# Designing a nanobody against a phage ABA sandwich domain protein

The target was the phage ABA sandwich domain-containing protein from the Bacillus cereus group: MTNREIDNLVAEKILEWDEKDFAMMALLTGTNPDFSPSTRMQDAELIKIKLSDNFTFELNTKGKDKEAIFWSKDTETGFGGSDETEAMAICLAGLKAVGTDLSEVA

The starting nanobody, numbered sequentially rather than by an antibody scheme, was: QVQLQESGGGLVQAGGSLRLSCAVSGIAVSGATTYWYRQAPGKQRELVAIIATFDQTAYADSAKGRFTISRDNTKNTVYLQMDNLKPEDTAVYYCNAHRRRTDYWGQGTQVTVSS

Computed backbone of the complex, before any changes:
Amino acid sequence: MTNREIDNLVAEKILEWDEKDFAMMALLTGTNPDFSPSTRMQDAELIKIKLSDNFTFELNTKGKDKEAIFWSKDTETGFGGSDETEAMAICLAGLKAVGTDLSEVA
Amino acid sequence: QVQLQESGGGLVQAGGSLRLSCAVSGIAVSGATTYWYRQAPGKQRELVAIIATFDQTAYADSAKGRFTISRDNTKNTVYLQMDNLKPEDTAVYYCNAHRRRTDYWGQGTQVTVSS
């Protein structure tokens, strides 16, 4: 999946934008909305803020990779994502934590 | 019942400022995207500003640098601060809250900018 595909999934699945929200934001900001959580840490931090009511957050470094984990406060289940960058790792972990199946989005 | 009430409009001289408020009941503004639109007589309604969940904002070119949209979650209110107003800004301003494919509209507030 491309960075833009991940960014759009974060907006939809985590921030709960619907088709109108995407269309109106694109109308004012151009064809490439200025929201890039997969590459920009300030945008990735919104994922941590949005999920903080129900999850705790953990970041680990494993070799060249960053591993982000959202731990459910209710079930103590961990949802992890790994990437060379922290921003993308947070996106992948966050999407898993809200139930997004990343294996079928190619 | 979801209700939106705009206020803060009025008559102002060019170069002046107004702050519009959109007071919302029935839903939390923190979970919705709020839009400000305006419509001048004989013209199509146009989008002015957006504040999405978690404070992502966008502005029409005509508003950039002069207007600021903001949100106060404790008062459940969205604001449009309008500075350096021009006669071309004269319009009825509407707030629209959007959540879960549903739109809620206020009645509008008149802004009149005289030269």

None of these binders was made or assayed, so every structure and outcome is a prediction.

## Trial 1: T53Q

Binder T53, in CDR2, hydrogen-bonded to the backbone of target L15. Changing it to glutamine left predicted binding about the same, and the starting design remained the running best. Q53 made the same bond, which probably explains the tie, although binder A52 lost contact with target W17.

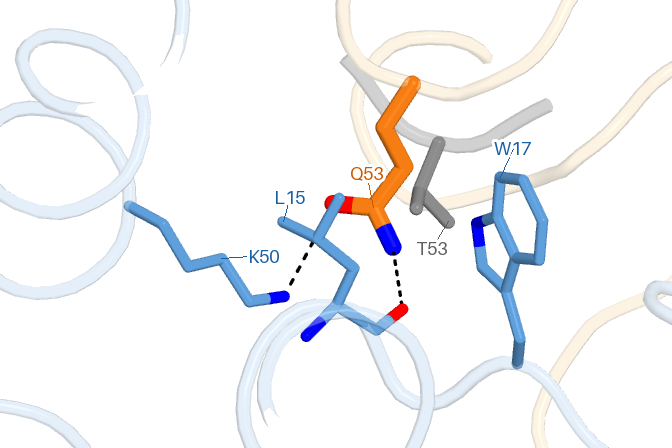
T53Q near target L15, W17 and K50, with the old side chain gray, the new one orange and target residues blue. The close-ups each come from a single predicted structure, whose polar contacts are dashed; the text counts only contacts that most of the models share.

## Trial 2: A58L and N96T

Binder A58 in CDR2 lay against target M25 and L28, while N96 in CDR3 hydrogen-bonded to target K20. The pair was predicted to diminish binding and was dropped. No reliable pose emerged. Leucine may have been too bulky, or threonine too short to reach K20.

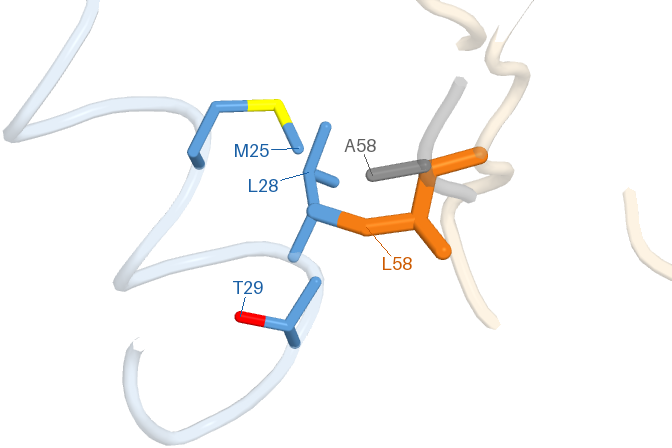
A58L beside target M25, L28 and T29.

## Trial 3: Q56V and R100K

Binder Q56 in CDR2 rested on target W17, and R100 in CDR3 had no lasting contact. The predicted effect was neutral, so neither mutation was kept. V56 touched target W17, M25 and F35, K100 grazed target D18, and binder T53 gained a hydrogen bond to W17. These added contacts did not explain the unchanged result.

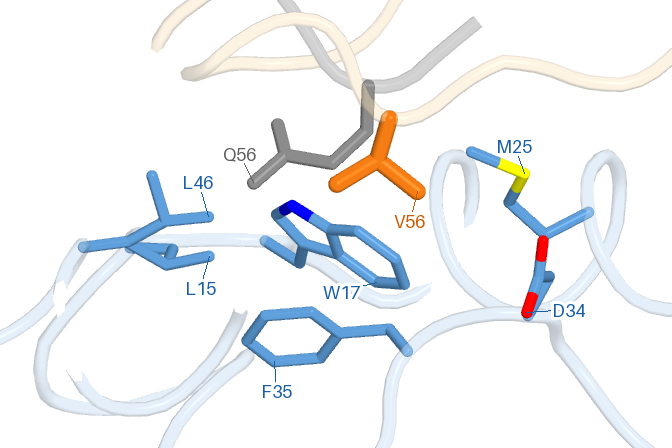
Q56V among target W17, M25, F35 and L46.

## Trial 4: A58V and D103Y

Binder A58 contacted target M25 and L28, and D103 in CDR3 formed a salt bridge with target K20. The variant was predicted to bind far more weakly and was discarded. Its placement was uncertain, but tyrosine cannot supply aspartate's negative charge, and branched valine may have crowded the target helix.

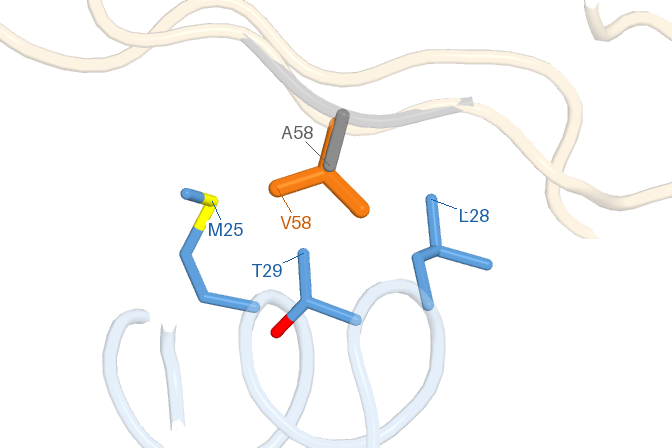
A58V laid onto the earlier design's pose, with target M25, L28 and T29.

## Trial 5: Y35K and F54Y

Binder Y35 in CDR1 leaned on target K20 and M24 and hydrogen-bonded to D21. F54 in CDR2 touched target L15, I49 and K50. The predicted effect was strongly negative, and both mutations were rejected. No dependable pose was found. Lysine may have been repelled by K20, or tyrosine's hydroxyl may have suited the largely nonpolar site at 54 poorly.

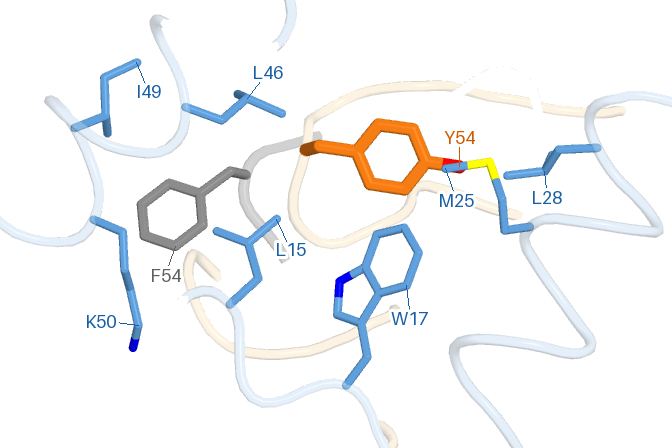
F54Y near target L15, L46, I49 and K50.

## Trial 6: Y35K and T57L

Binder Y35 engaged target K20, D21 and M24, whereas T57 in CDR2 only brushed target M25. The modelled interface deteriorated sharply, leaving the running best unchanged. Again the binder had no clear placement. The shared Y35K was the likelier cause in both trials, though it was never tried alone.

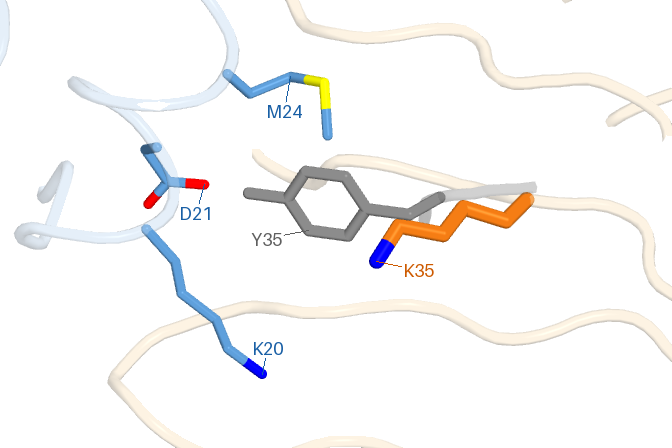
Y35K beside target K20, D21 and M24.

## Trial 7: R100K

Binder R100, which lacked a stable target partner, became lysine. Predicted binding hardly moved, and the mutation was not kept. K100 found no steady partner either, so exchanging one positive side chain for another probably mattered little.

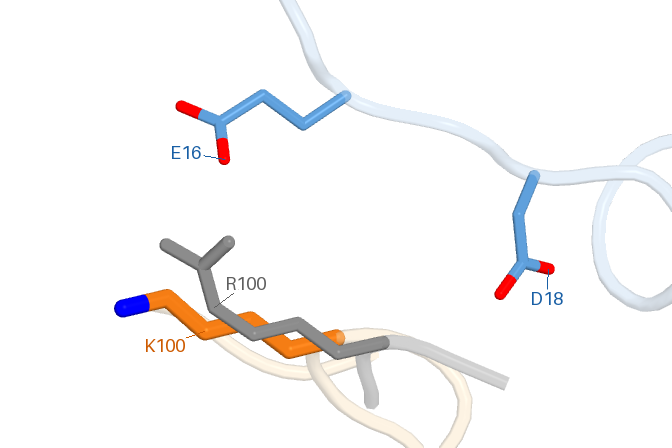
R100K with target E16 and D18.

## Trial 8: T33H and Y59K

Binder T33 in CDR1 hydrogen-bonded to target D21, and Y59 in CDR2 skimmed target L28. This variant was predicted to bind more weakly and was set aside. Its pose was unresolved. Histidine may have fitted poorly beside D21, but Y59K could also have been responsible.

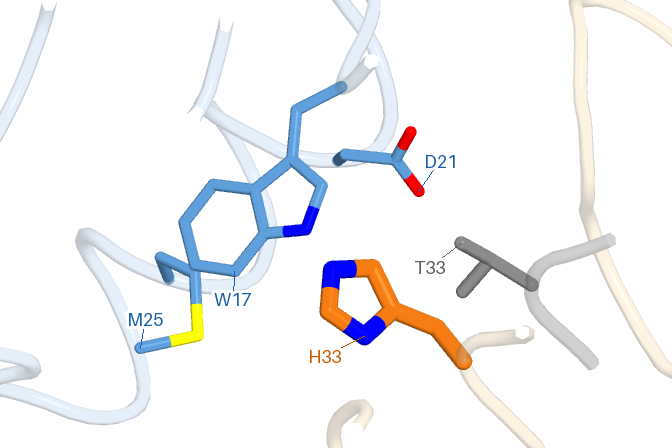
T33H near target W17, D21 and M25.

## Trial 9: F54L and Q56I

Binder F54 sat against target L15, I49 and K50, and Q56 against target W17. Together the mutations were predicted to boost binding greatly, giving a new running best. L54 kept L15 and K50 and exchanged I49 for L46, while I56 nestled among target W17, F35 and L46. Branched hydrocarbon side chains plausibly matched this hydrophobic patch better, although this trial could not divide the credit.

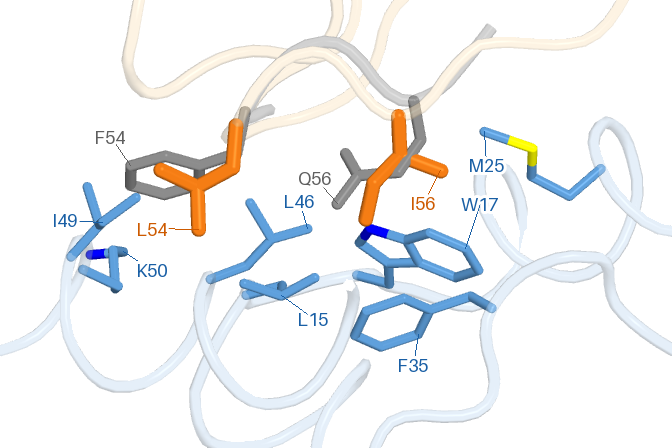
F54L and Q56I among target L15, W17, F35, L46, I49 and K50.

## Trial 10: A52F

Binder A52 in CDR2 touched only target W17. With phenylalanine there, the design was predicted to bind more tightly and became the running best. F52 spanned target W17, D21 and M25. Binder A58 picked up M25 as I50 lost it, T53 lost its bond to target L15, and L54 came off that residue. The ring's broader packing apparently outweighed these losses.

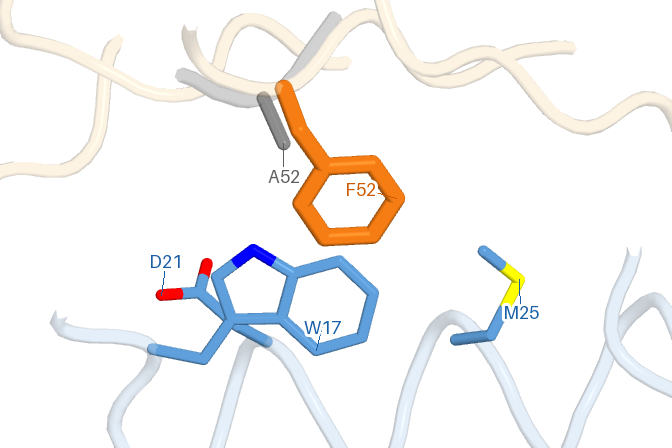
A52F beside target W17, D21 and M25.

## Trial 11: N96Y

Binder N96, hydrogen-bonded to target K20, became tyrosine. The predicted effect was strongly negative, so asparagine stayed. Y96 still bonded to K20 and also lay against it, and binder T53 and L54 regained target L15. However, binder Y35 lost its bond to target D21, L47 lost target M24, and I56 lost target W17. The large ring may have shifted the whole binder, trading a local gain for wider losses.

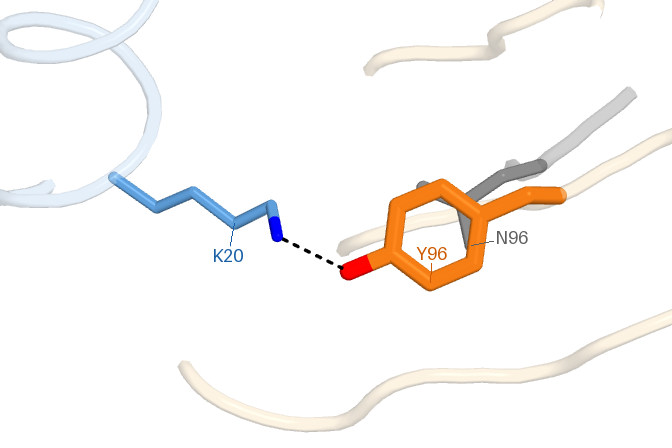
N96Y next to target K20.

## Trial 12: I56Q

Binder I56, seated among target W17, F35 and L46, reverted to glutamine. The reversion was predicted to diminish binding severely and was not adopted. No convincing pose remained. This single mutation showed that the running best depended on I56, probably because a polar amide suited those hydrophobic neighbours poorly.

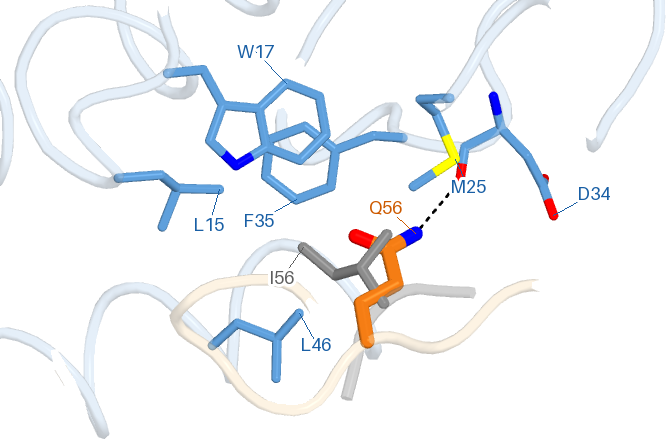
I56Q among target W17, M25, F35 and L46.

## Trial 13: I56T and R101Q

Binder I56 contacted target W17, F35 and L46, while R101 in CDR3 touched target D18 and hydrogen-bonded to it through its own backbone. The modelled interface deteriorated greatly, and the pair was dropped. T56 merely grazed the hydrophobic patch, and Q101 scarcely reached D18. Threonine was probably too small and polar, though R101Q may have contributed.

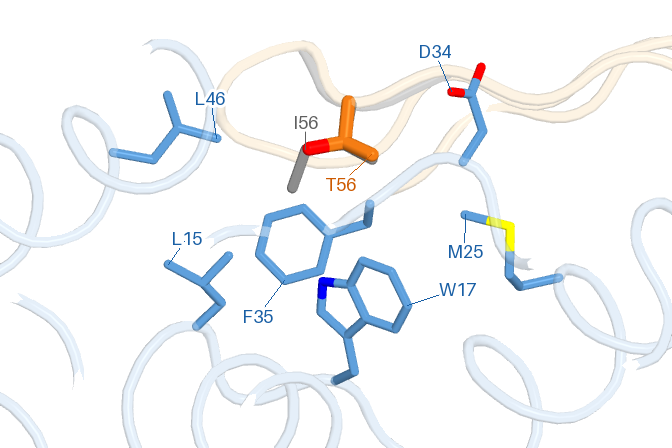
I56T near target W17, M25, D34, F35 and L46.

## Trial 14: H98Q

Binder H98 in CDR3 hydrogen-bonded to target D18 and lay against D18 and K20. The glutamine variant was predicted to bind far more weakly, so histidine was retained. The complex had no trustworthy pose. Since glutamine can also form hydrogen bonds, the flat ring's shape likely mattered.

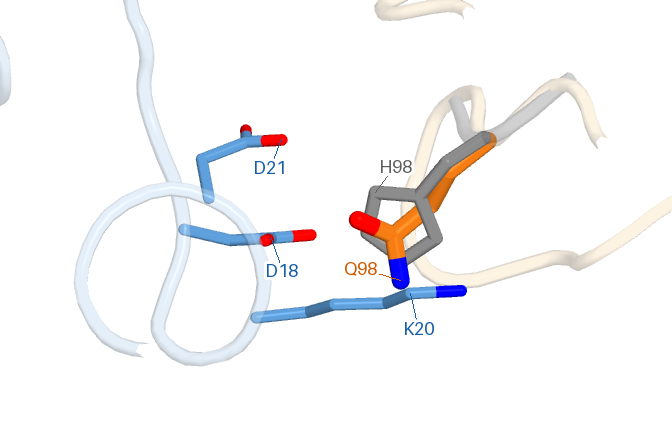
H98Q laid onto the earlier design's pose, with target D18, K20 and D21.

## Trial 15: T53Q and R100D

Binder T53 now only brushed target L15, and R100 still had no steady partner. The modelled interface improved, and both mutations entered the running best. Q53 hydrogen-bonded to the L15 backbone and to target K50. D100 made no lasting contact, and binder R101 lost its backbone bond to target D18.

T53Q had been neutral in trial 1, when threonine already reached L15, so its length may have helped only in the remodelled CDR2. The charge reversal at 100 could also have played a part.

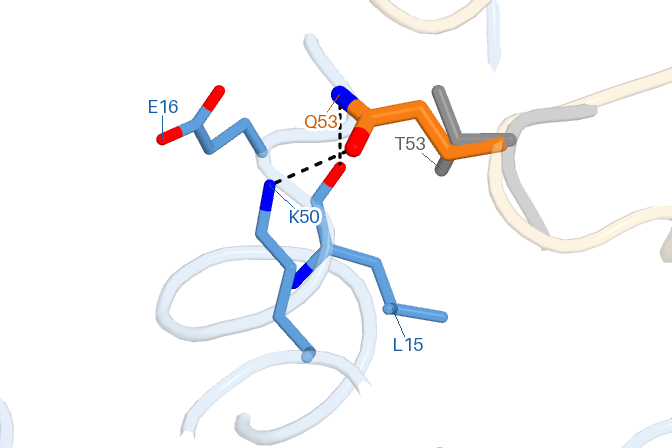
T53Q beside target L15, E16 and K50.

## Trial 16: T33N and D103W

Binder T33 hydrogen-bonded to target D21, and D103 paired its charge with target K20. The predicted effect was negative, and neither mutation was carried forward. N33 kept the D21 bond, but W103 touched K20 without a salt bridge. Among other shifts, binder Y35 and N96 lost their K20 contacts, while H98 gained a bond to D21. Disruption around K20 was the likeliest cause.

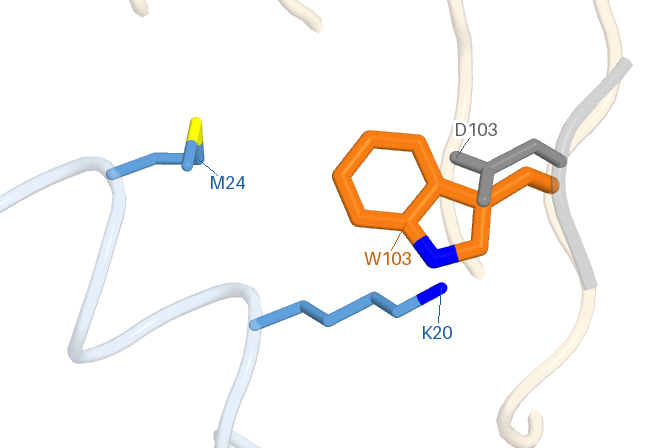
D103W near target K20 and M24.

## Trial 17: H98N and D103N

Binder H98 engaged target D18 and K20, and D103 held the salt bridge to K20. The double mutant was predicted to bind much more weakly and was rejected. Neither asparagine kept steady target contact, and binder R101 lost a salt bridge to target E19. Removing both ring and charge probably loosened CDR3 from this charged surface.

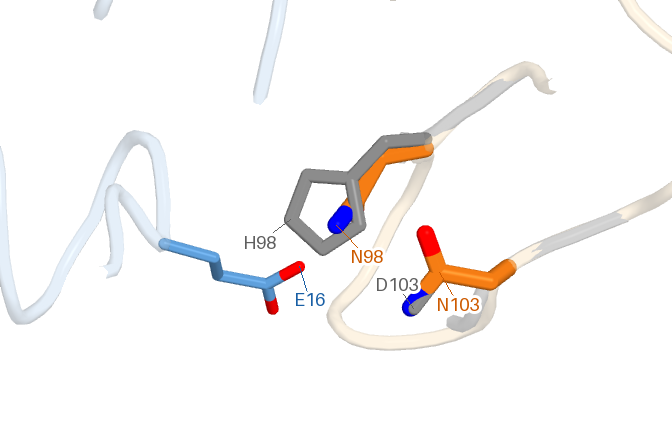
H98N and D103N with target E16, the old binder laid onto the new pose.

## The final design and what this target wants

The overall best came from trial 15 and carried A52F, T53Q, F54L, Q56I and R100D. It was predicted to bind far more tightly than the start, with a confidently modelled interface.

Its sequence was: QVQLQESGGGLVQAGGSLRLSCAVSGIAVSGATTYWYRQAPGKQRELVAIIFQLDITAYADSAKGRFTISRDNTKNTVYLQMDNLKPEDTAVYYCNAHRDRTDYWGQGTQVTVSS

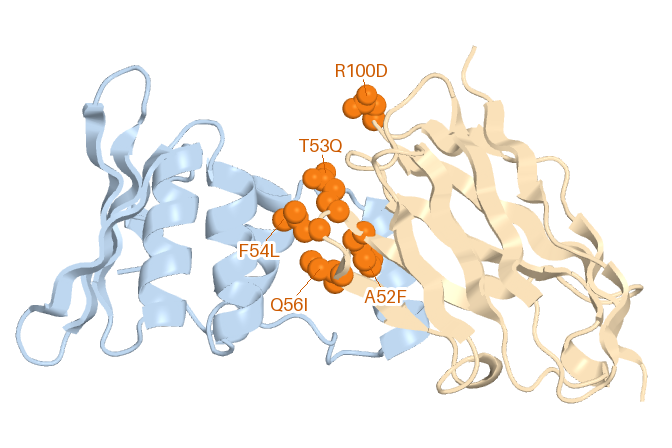
The final complex, with the target pale blue, the binder pale orange and side chains that differ from the start as orange spheres.

The predictions favored hydrophobic CDR2 side chains against target W17, M25, F35 and L46: phenylalanine at 52, leucine at 54 and especially isoleucine at 56. Binder L47, I50 and A58 covered the helix around target M24 and L28, while Q53 bonded to target L15 and K50.

Against the charged target stretch from D18 to D21, they favored keeping binder T33 and Y35 for D21, the H98 ring for D18, R101 for E19, and compact N96 and acidic D103 for K20.

They disfavored polar residues at 56, tyrosine at 96 and loss of the ring at 98. Larger residues at 58, lysine at 35 and uncharged residues at 103 also looked worth avoiding, though that evidence came only from paired mutations.